An exposed patch where a helix meets a β-strand asks a binder for several kinds of chemistry at once. On this acylphosphatase from Methanofollis, nonpolar alanine, leucine and isoleucine side chains lie beside acidic residues and open backbone groups. The problem is to cover the greasy surface without leaving its polar neighbours short of partners or water.

The target sequence is: MTGVHRIEMGVNGRVQGVGYRSFVAGCAARTGVSGYVRNLPDGTVEIVAEGDAADLATFLDAVEAQDEPVISVEGITISLTEPTGEFTGFDARFGDRKEEIFKRSMLALDLMKEVLKTEENLLAEQKKTNKLLEEILKIRQQ

The starting binder, a nanobody, is: DVQLVESGGGLVQPGGSLRLSCAASESISKIKVMAWYRQGPGEQRELVAVIMRSRYTSYADSVKGRFTISRDNAKNMVYLLMSNLRPEDTAVYYCNRFSPDPWGQGTQVTVSS

This is the structural model for those sequences.
Amino acid sequence: MTGVHRIEMGVNGRVQGVGYRSFVAGCAARTGVSGYVRNLPDGTVEIVAEGDAADLATFLDAVEAQDEPVISVEGITISLTEPTGEFTGFDARFGDRKEEIFKRSMLALDLMKEVLKTEENLLAEQKKTNKLLEEILKIRQQ
Amino acid sequence: DVQLVESGGGLVQPGGSLRLSCAASESISKIKVMAWYRQGPGEQRELVAVIMRSRYTSYADSVKGRFTISRDNAKNMVYLLMSNLRPEDTAVYYCNRFSPDPWGQGTQVTVSS
């Protein structure tokens, strides 16, 4: 099929529970590609898109979400497959609502754990600084 | 408008290595997706590897772990390093981008003992 291509993508990073599927749907609307986006159980996002090569190239570049503050794409895998013509638009697919809420809650907990680790590291550095100052004071009193 | 010239093909024994080169006539720094394709005898052209402007890469399953695509924006070059070559990798290899550019002449890779 000249002019029409199909890509199948796997996207990893902080891409679930952060509005990425809606972001991808916006990219598809601006480029005119058809297909779908959905979350996978392994934490990645699956994207299937069909369109001409120029539209797909623009779409691929946009879904990296370089300028988004919360979305963090860490890797993209791409497969070029035979177009099927099965899509009439671009569909942002959502899974089980309870499972989606659980995943968002787990992400929030992970982010809070990262903040707590950062605070622990800062406290540890403060303790090292205080210990060095105490040693310096002992030297000066001698 | 952008012209792409493939080179670096040749005859190689199974298990051997080759590096293909793709020279661009214009700057590739703003080209969103660069790719290598191949076409075996009597087969349709198939995608082998892609590299995005951000340097994310992806490969066909048949070449994962054996091929490496890279880009050097300063030299306007895209490369395909092929390792552990097999007879089924025999094909004409083409460099292109996702755009309505015409295909180049390609570079022949032949893997045979």
């Amino acid at each position: 099929m000249t002019g029409v291509h199909r890509i199948e993508m796997g996207v990893n990073g902080r891409v679930q529970g952060v509005g990425y599927r809606s972001f991808v749907a916006g990219c598809a609307a601006r480029t005119g590609v058809s297909g779908y986006v959905r979350n996978l159980p392994d934490g990645t996002v699956e994207i299937v898109a069909e369109g001409d090569a120029a539209d797909l190239a623009t779409f691929l570049d946009a879904v990296e979400a370089q300028d988004e503050p919360v979305i963090s794409v860490e890797g993209i895998t791409i497969s070029l497959t035979e177009p099927t013509g099965e899509f009439t638009g671009f569909d942002a697919r959502f899974g089980d609502r309870k499972e989606e809420i659980f995943k968002r809650s787990m992400l929030a907990l992970d982010l809070m754990k990262e903040v707590l680790k950062t605070e622990e590291n800062l406290l540890a550095e403060q303790k090292k600084t205080n210990k060095l100052l105490e040693e310096i004071l002992k030297i000066r009193q001698q | 408008d952008v012209q792409l010239v493939e080179s670096g093909g040749g005859l190689v024994q199974p298990g051997g290595s080759l590096r293909l080169s793709c020279a661009a006539s214009e700057s590739i720094s703003k080209i969103k997706v660069m790719a290598w394709y191949r076409q075996g005898p009597g087969e349709q052209r198939e995608l082998v590897a892609v590299i995005m402007r951000s340097r994310y890469t992806s490969y066909a399953d048949s070449v994962k772990g054996r091929f490496t695509i890279s880009r050097d924006n300063a030299k306007n070059m895209v490369y395909l390093l092929m390792s552990n070559l097999r007879p089924e990798d025999t094909a004409v290899y083409y460099c292109n981008r996702f755009s309505p550019d015409p295909w180049g002449q390609g570079t022949q890779v032949t893997v045979s003992s």

Residues are numbered sequentially along each chain, not by an antibody scheme. All structures and binding effects here are computed estimates that only experiments could confirm. Each step makes substitutions in the parent sequence, meaning the best design so far, and is compared with it.

## Step 1: T57L

Is predicted binding increased, decreased or unchanged by T57L? Decreased.

The binder's Thr57, in CDR2, only grazes target Ile76, and the leucine variant cannot be placed reliably on the target. So faint a contact does not explain the loss. Thr57 stays.

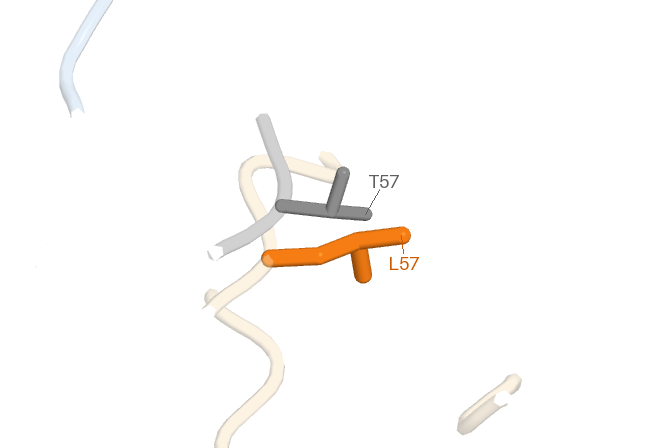
T57L is shown with the old side chain gray and the new one orange; target residues, blue in other close-ups, are too distant to draw. The close-ups each come from a single predicted structure, whose polar contacts are dashed; only those that persist from model to model count as bonds in the text.

## Step 2: Y56L

Is binding predicted to be enhanced by Y56L? Yes, enhanced.

Tyr56 in CDR2 lies against target Glu64, Glu74, Gly75 and Ile76, and hydrogen-bonds to the backbone of Val73. Leucine keeps only the Glu64 and Ile76 contacts, which suggests that a compact nonpolar fit between helix and strand matters more than tyrosine's reach. Y56L joins the parent sequence.

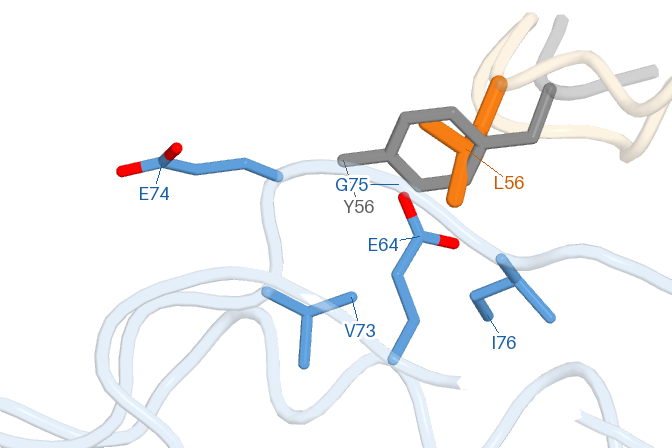
Y56L is shown with target Glu64, Val73, Glu74, Gly75 and Ile76.

## Step 3: S58D

Is the S58D variant expected to keep, gain or lose binding? It is likely to lose binding.

Ser58 in CDR2 touches target Ile78 and hydrogen-bonds to its backbone. The variant has no dependable bound model, but a negative charge plausibly sits poorly beside backbone carbonyls and a nonpolar side chain. Serine is retained.

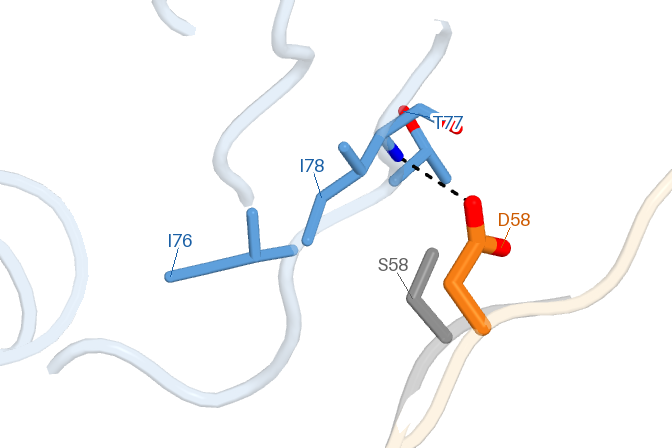
S58D is shown beside target Ile76, Thr77 and Ile78.

## Step 4: S54A+S58T

If you tried S54A+S58T, what outcome would you anticipate? A large decline in predicted binding.

In CDR2, Ser54 hydrogen-bonds to target Glu64, and Ser58 to the backbone of target Ile78. Alanine removes one hydroxyl, while threonine adds a methyl beside the other. The variant's placement is uncertain and either change could be responsible, so neither is kept.

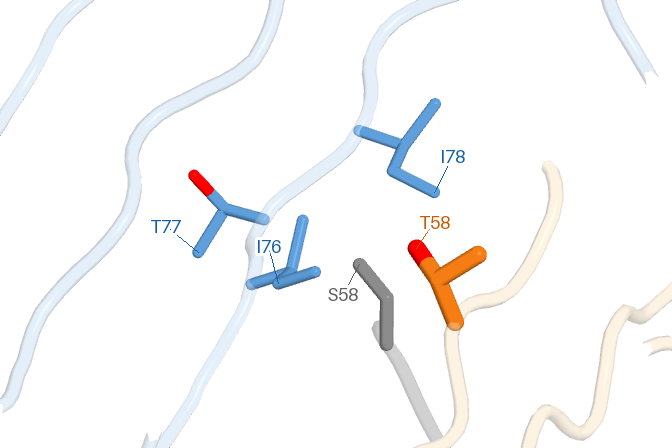
S58T is shown beside target Ile76, Thr77 and Ile78.

## Step 5: R53H+S99N

How would you classify the effect of R53H+S99N? Predicted binding is decreased.

Arg53 in CDR2 forms a salt bridge with target Asp61, whereas Ser99 in CDR3 just brushes target Ala53. Histidine, shorter and mostly neutral, would probably give up that bridge, although no trustworthy complex emerges to separate the two effects. The parent sequence stands.

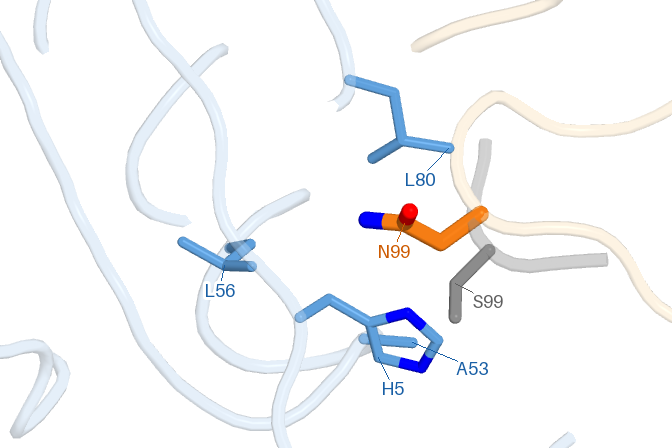
S99N is shown with target His5, Ala53, Leu56 and Leu80.

## Step 6: S54L+S99T

Does S54L+S99T enhance modelled binding? No, it is greatly diminished.

Leucine cannot replace the hydrogen bond from binder Ser54 to target Glu64, and it may crowd that carboxylate. Threonine adds a branch where binder Ser99 scarcely meets target Ala53. With the bound arrangement unresolved, the cause remains open, and the pair is dropped.

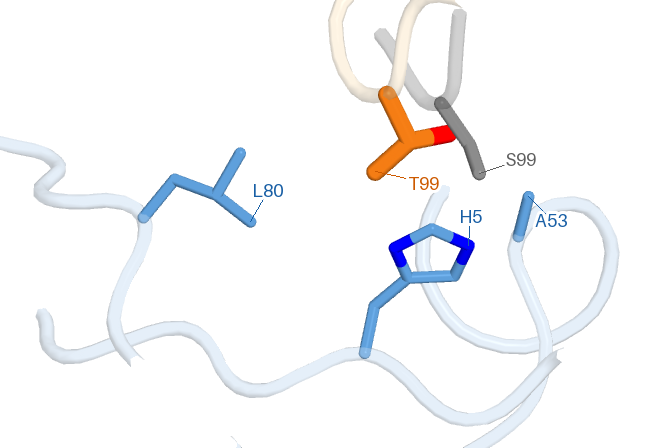
S99T is shown with target His5, Ala53 and Leu80.

## Step 7: S54N+S99T

Should S54N+S99T keep, gain or lose binding? It is expected to lose binding.

This variant also lacks a reliable placement, but it falls less far than S54L+S99T, from which it differs only at binder position 54. Polar asparagine may be a more tolerable neighbour for target Glu64 than leucine. Both serines stay.

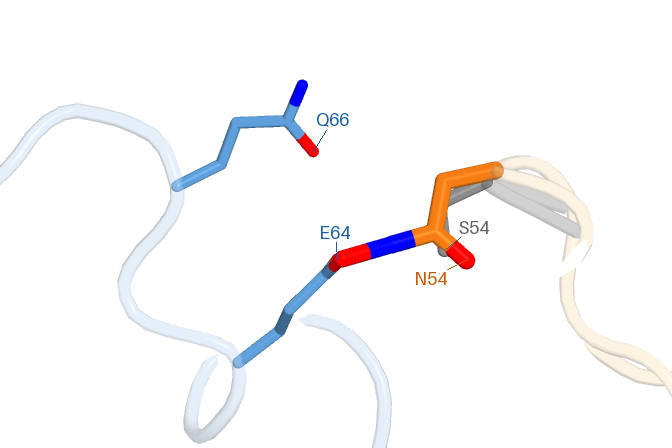
S54N is shown near target Glu64 and Gln66.

## Step 8: F98P

What would you anticipate from F98P? A steep decline in computed binding.

In the current parent sequence, Phe98 of CDR3 rests against target Ile7. Proline removes the aromatic surface and restricts the backbone, and either effect could explain why the variant finds no convincing position on the target. Phe98 remains.

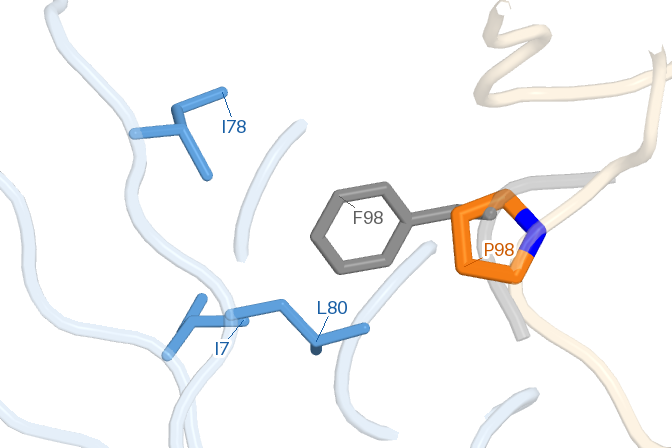
F98P, laid onto the earlier design's pose, is shown with target Ile7, Ile78 and Leu80.

## Step 9: K32P

Does K32P leave predicted binding increased, decreased or unchanged? Increased.

Lys32 in CDR1 lies against Thr58 and Asp61 of the target helix, without a salt bridge. Proline keeps the Asp61 contact and loses Thr58. The contacts alone do not explain the gain, though proline may steady the loop in a useful shape. K32P is carried forward.

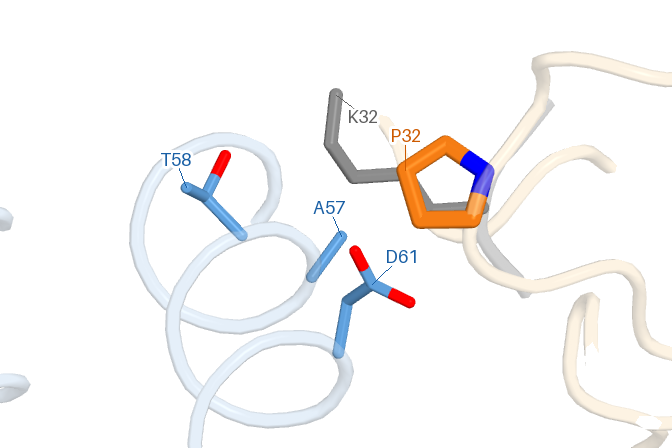
K32P is shown with target Ala57, Thr58 and Asp61.

## Step 10: S54V+S99G

Is binding enhanced by S54V+S99G? No, it is predicted to be diminished.

Binder Val54 touches target Glu64 and Gln66 but lacks serine's hydrogen bond to Glu64. At binder position 99, a marginal contact with target Ala53 gives way to a hydrogen bond from the glycine backbone to target His5, and Phe98 gains contact with target Leu60. These additions may not repay the lost polar partner or a more flexible CDR3. Neither substitution is adopted.

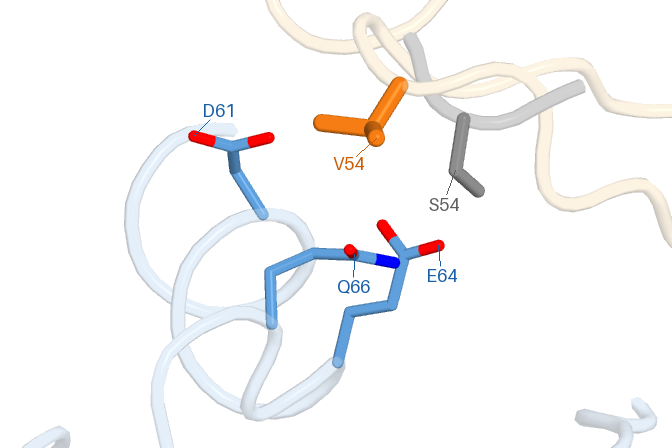
S54V is shown with target Asp61, Glu64 and Gln66.

## Step 11: P32R+S58Y

Would you expect P32R+S58Y to keep, gain or lose binding? It is predicted to lose a great deal.

Arginine replaces the binder proline that meets target Asp61, and tyrosine puts a large ring where serine bonds to the backbone of target Ile78. No clear binding mode emerges. A looser CDR1, crowding at the strand, or both could contribute, and the parent sequence is unchanged.

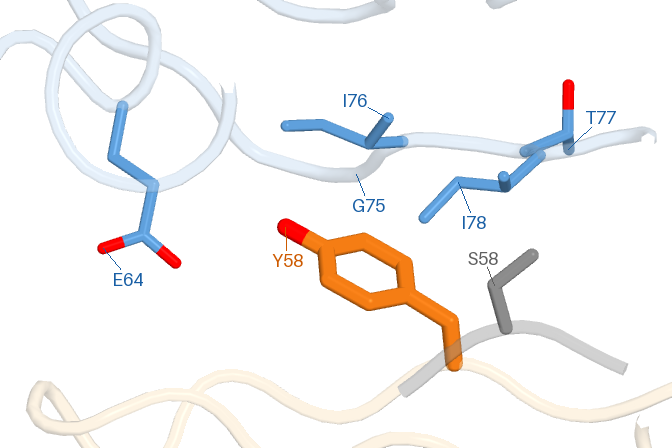
S58Y is shown with target Glu64, Gly75, Ile76, Thr77 and Ile78.

## Step 12: I28L

If you tried I28L, what would happen? Essentially no change in predicted binding.

Neither isomer makes lasting contact with the target from this CDR1 position. Binder Phe98 picks up target Leu60 in the variant, without evident benefit. Ile28 is retained.

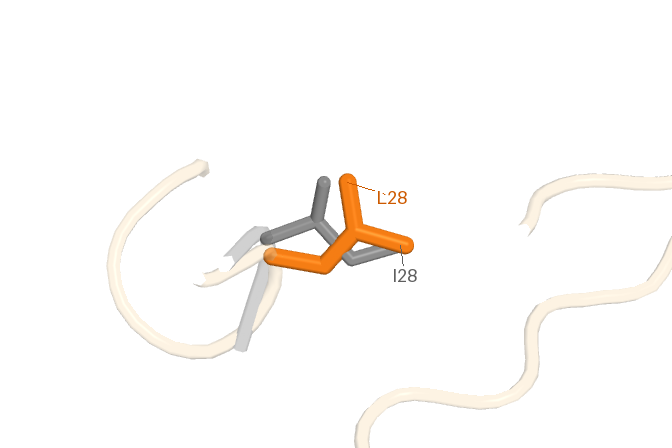
I28L is shown with no target residue near enough to draw.

## Step 13: M52L+P100Q

How would you classify the effect of M52L+P100Q? Predicted binding is greatly increased.

In CDR2, Leu52 keeps methionine's contacts with target Leu60 and Glu64 but gives up Ile76. In CDR3, Pro100 hardly reaches target Ala53, whereas Gln100 settles against both Ala53 and Ala54. Binder Phe98 also gains target Leu60, and binder Ser99 gains target His5.

Leucine may fit the helix with less flexibility than methionine, while removing proline may let CDR3 lie closer to the target. Neither substitution is tested alone, so the credit belongs to the pair, and both enter the parent sequence.

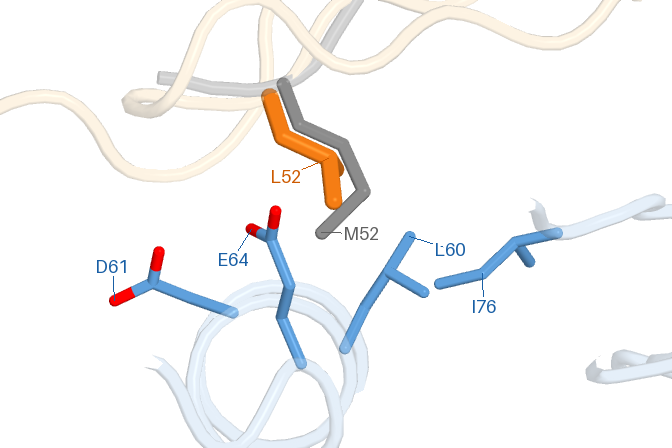
M52L is shown with target Leu60, Asp61, Glu64 and Ile76.

## Step 14: D101N

Is modelled binding enhanced by D101N? No, it is essentially unaltered.

Neither residue engages the target consistently from this CDR3 position, so its charge seems to matter little. Binder Leu52 and Ser58 gain packing contacts with target Ile76, to no clear advantage. Asp101 stays.

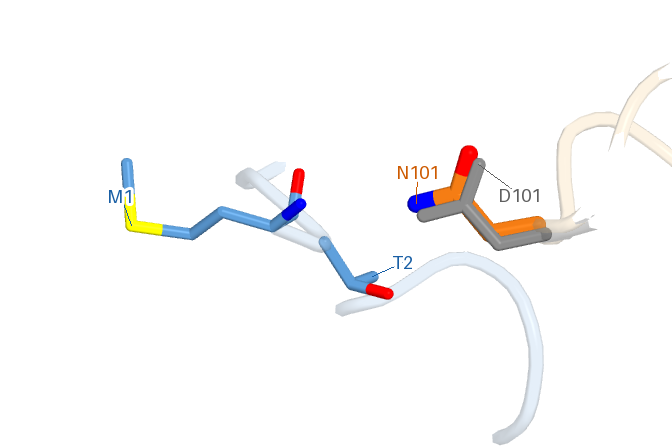
D101N is shown with target Met1 and Thr2.

## Step 15: S58F

Is S58F expected to keep, gain or lose binding? It is likely to keep it.

Binder Ser58 now hydrogen-bonds to the backbone of target Ile76 and Ile78. Phenylalanine gives up those bonds and lies across Thr77 and Ile78. Framework Leu47 also reaches target Ile78, while binder Ser99 loses target His5. Packing apparently offsets the missing bonds, so bulk alone is not forbidden here. The parent sequence keeps serine.

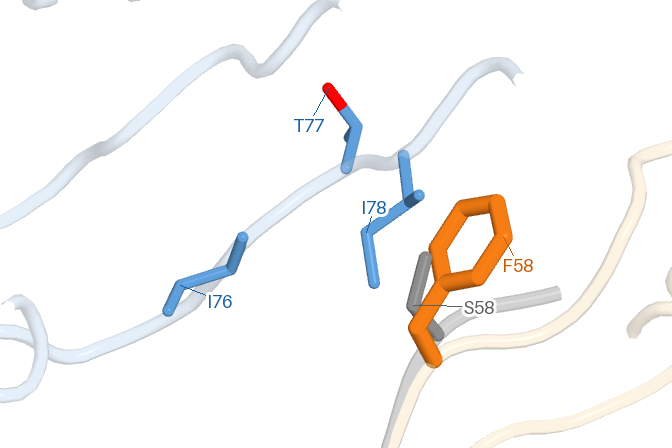
S58F is shown beside target Ile76, Thr77 and Ile78.

## Step 16: V50S

What outcome would you anticipate for V50S? Essentially no change in computed binding.

Val50 in CDR2 sits against target Ile78, which the smaller, polar serine only skims. This nonpolar contact therefore seems to contribute little. With nothing gained, valine remains.

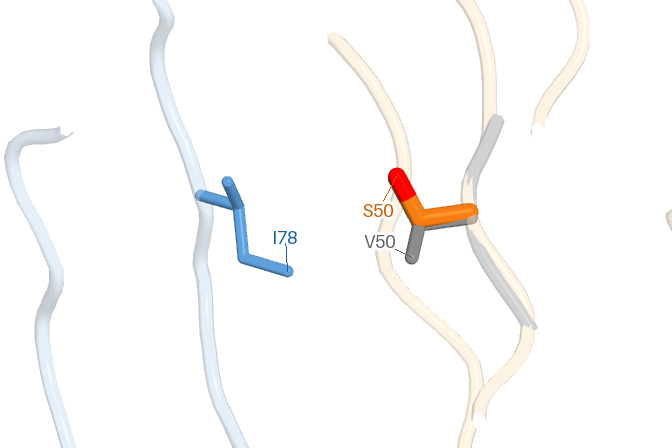
V50S is shown next to target Ile78.

## Step 17: V33Y+Q100N

Is predicted binding increased, decreased or unchanged by V33Y+Q100N? Sharply decreased.

Tyr33 in CDR1 meets the same target residues as valine, Ala57 and Leu60, while the shorter Asn100 loses glutamine's hold on target Ala53 and Ala54. Binder Phe98 and Ser99 also part from target Leu60 and His5, respectively. CDR3 appears to loosen, whether through the bulky ring, the shorter amide or both. The pair is discarded.

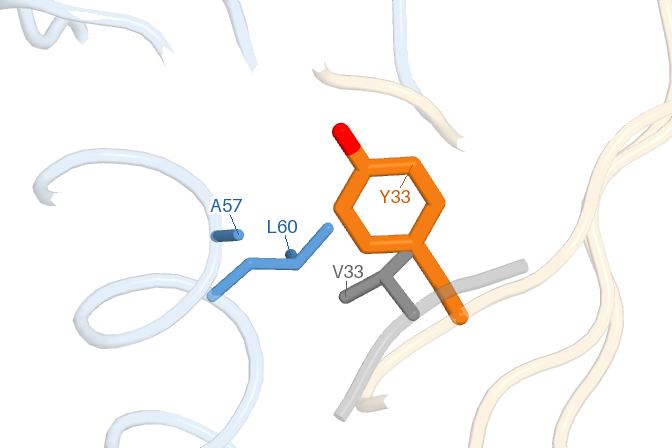
V33Y is shown with target Ala57 and Leu60.

## Step 18: S99Y+D101E

Does S99Y+D101E enhance binding? No, it is predicted to be diminished.

Binder Tyr99 keeps target His5 and adds Leu80, while Glu101, like aspartate, makes no persistent contact. However, binder Leu52 loses target Leu60 and Glu64, and binder Leu56 loses target Ile76. The enlarged CDR3 may shift the binder at the expense of CDR2. Neither substitution is kept.

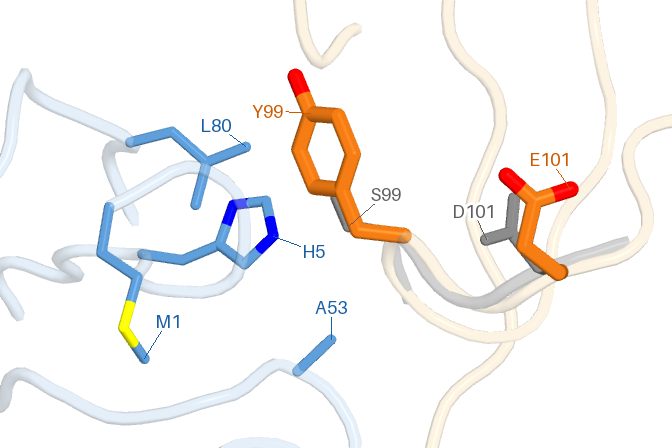
S99Y+D101E is shown with target Met1, His5, Ala53 and Leu80.

## The resulting design

The best design comes from step 13 and carries K32P+M52L+Y56L+P100Q. It is predicted to bind far better than the starting nanobody, and its interface is modelled with confidence.

Its sequence is: DVQLVESGGGLVQPGGSLRLSCAASESISKIPVMAWYRQGPGEQRELVAVILRSRLTSYADSVKGRFTISRDNAKNMVYLLMSNLRPEDTAVYYCNRFSQDPWGQGTQVTVSS

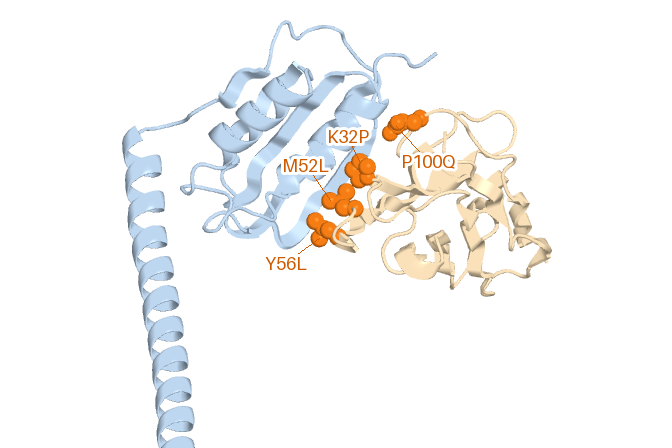
The whole final complex is shown with the target pale blue, the binder pale orange, and side chains that differ from the start as orange spheres.

## What this target wants

The predictions favor compact nonpolar side chains over the target's helix and neighbouring strand. Binder Pro32 and Val33 together cover target Ala57, Leu60 and Asp61, while binder Leu52 and Leu56 cover target Leu60, Glu64 and Ile76. In CDR3, they favor aromatic Phe98 against target Ile7, Ala57 and Leu60, a small Ser99 beside target His5, and Gln100 reaching target Ala53 and Ala54.

For the target's acids, the favored partners are binder Arg53 for Asp61 and binder Ser54 for Glu64, although that evidence comes only from paired substitutions. Along the target strand, binder position 58 accepts either serine's hydrogen bonds or phenylalanine's packing. The binder also tolerates I28L, V50S and D101N.

The predictions argue against aspartate at binder position 58, leucine at 57 and proline at 98. More tentatively, they discourage replacing Arg53 or Ser54, shortening Gln100, or placing tyrosine at 33 or 99.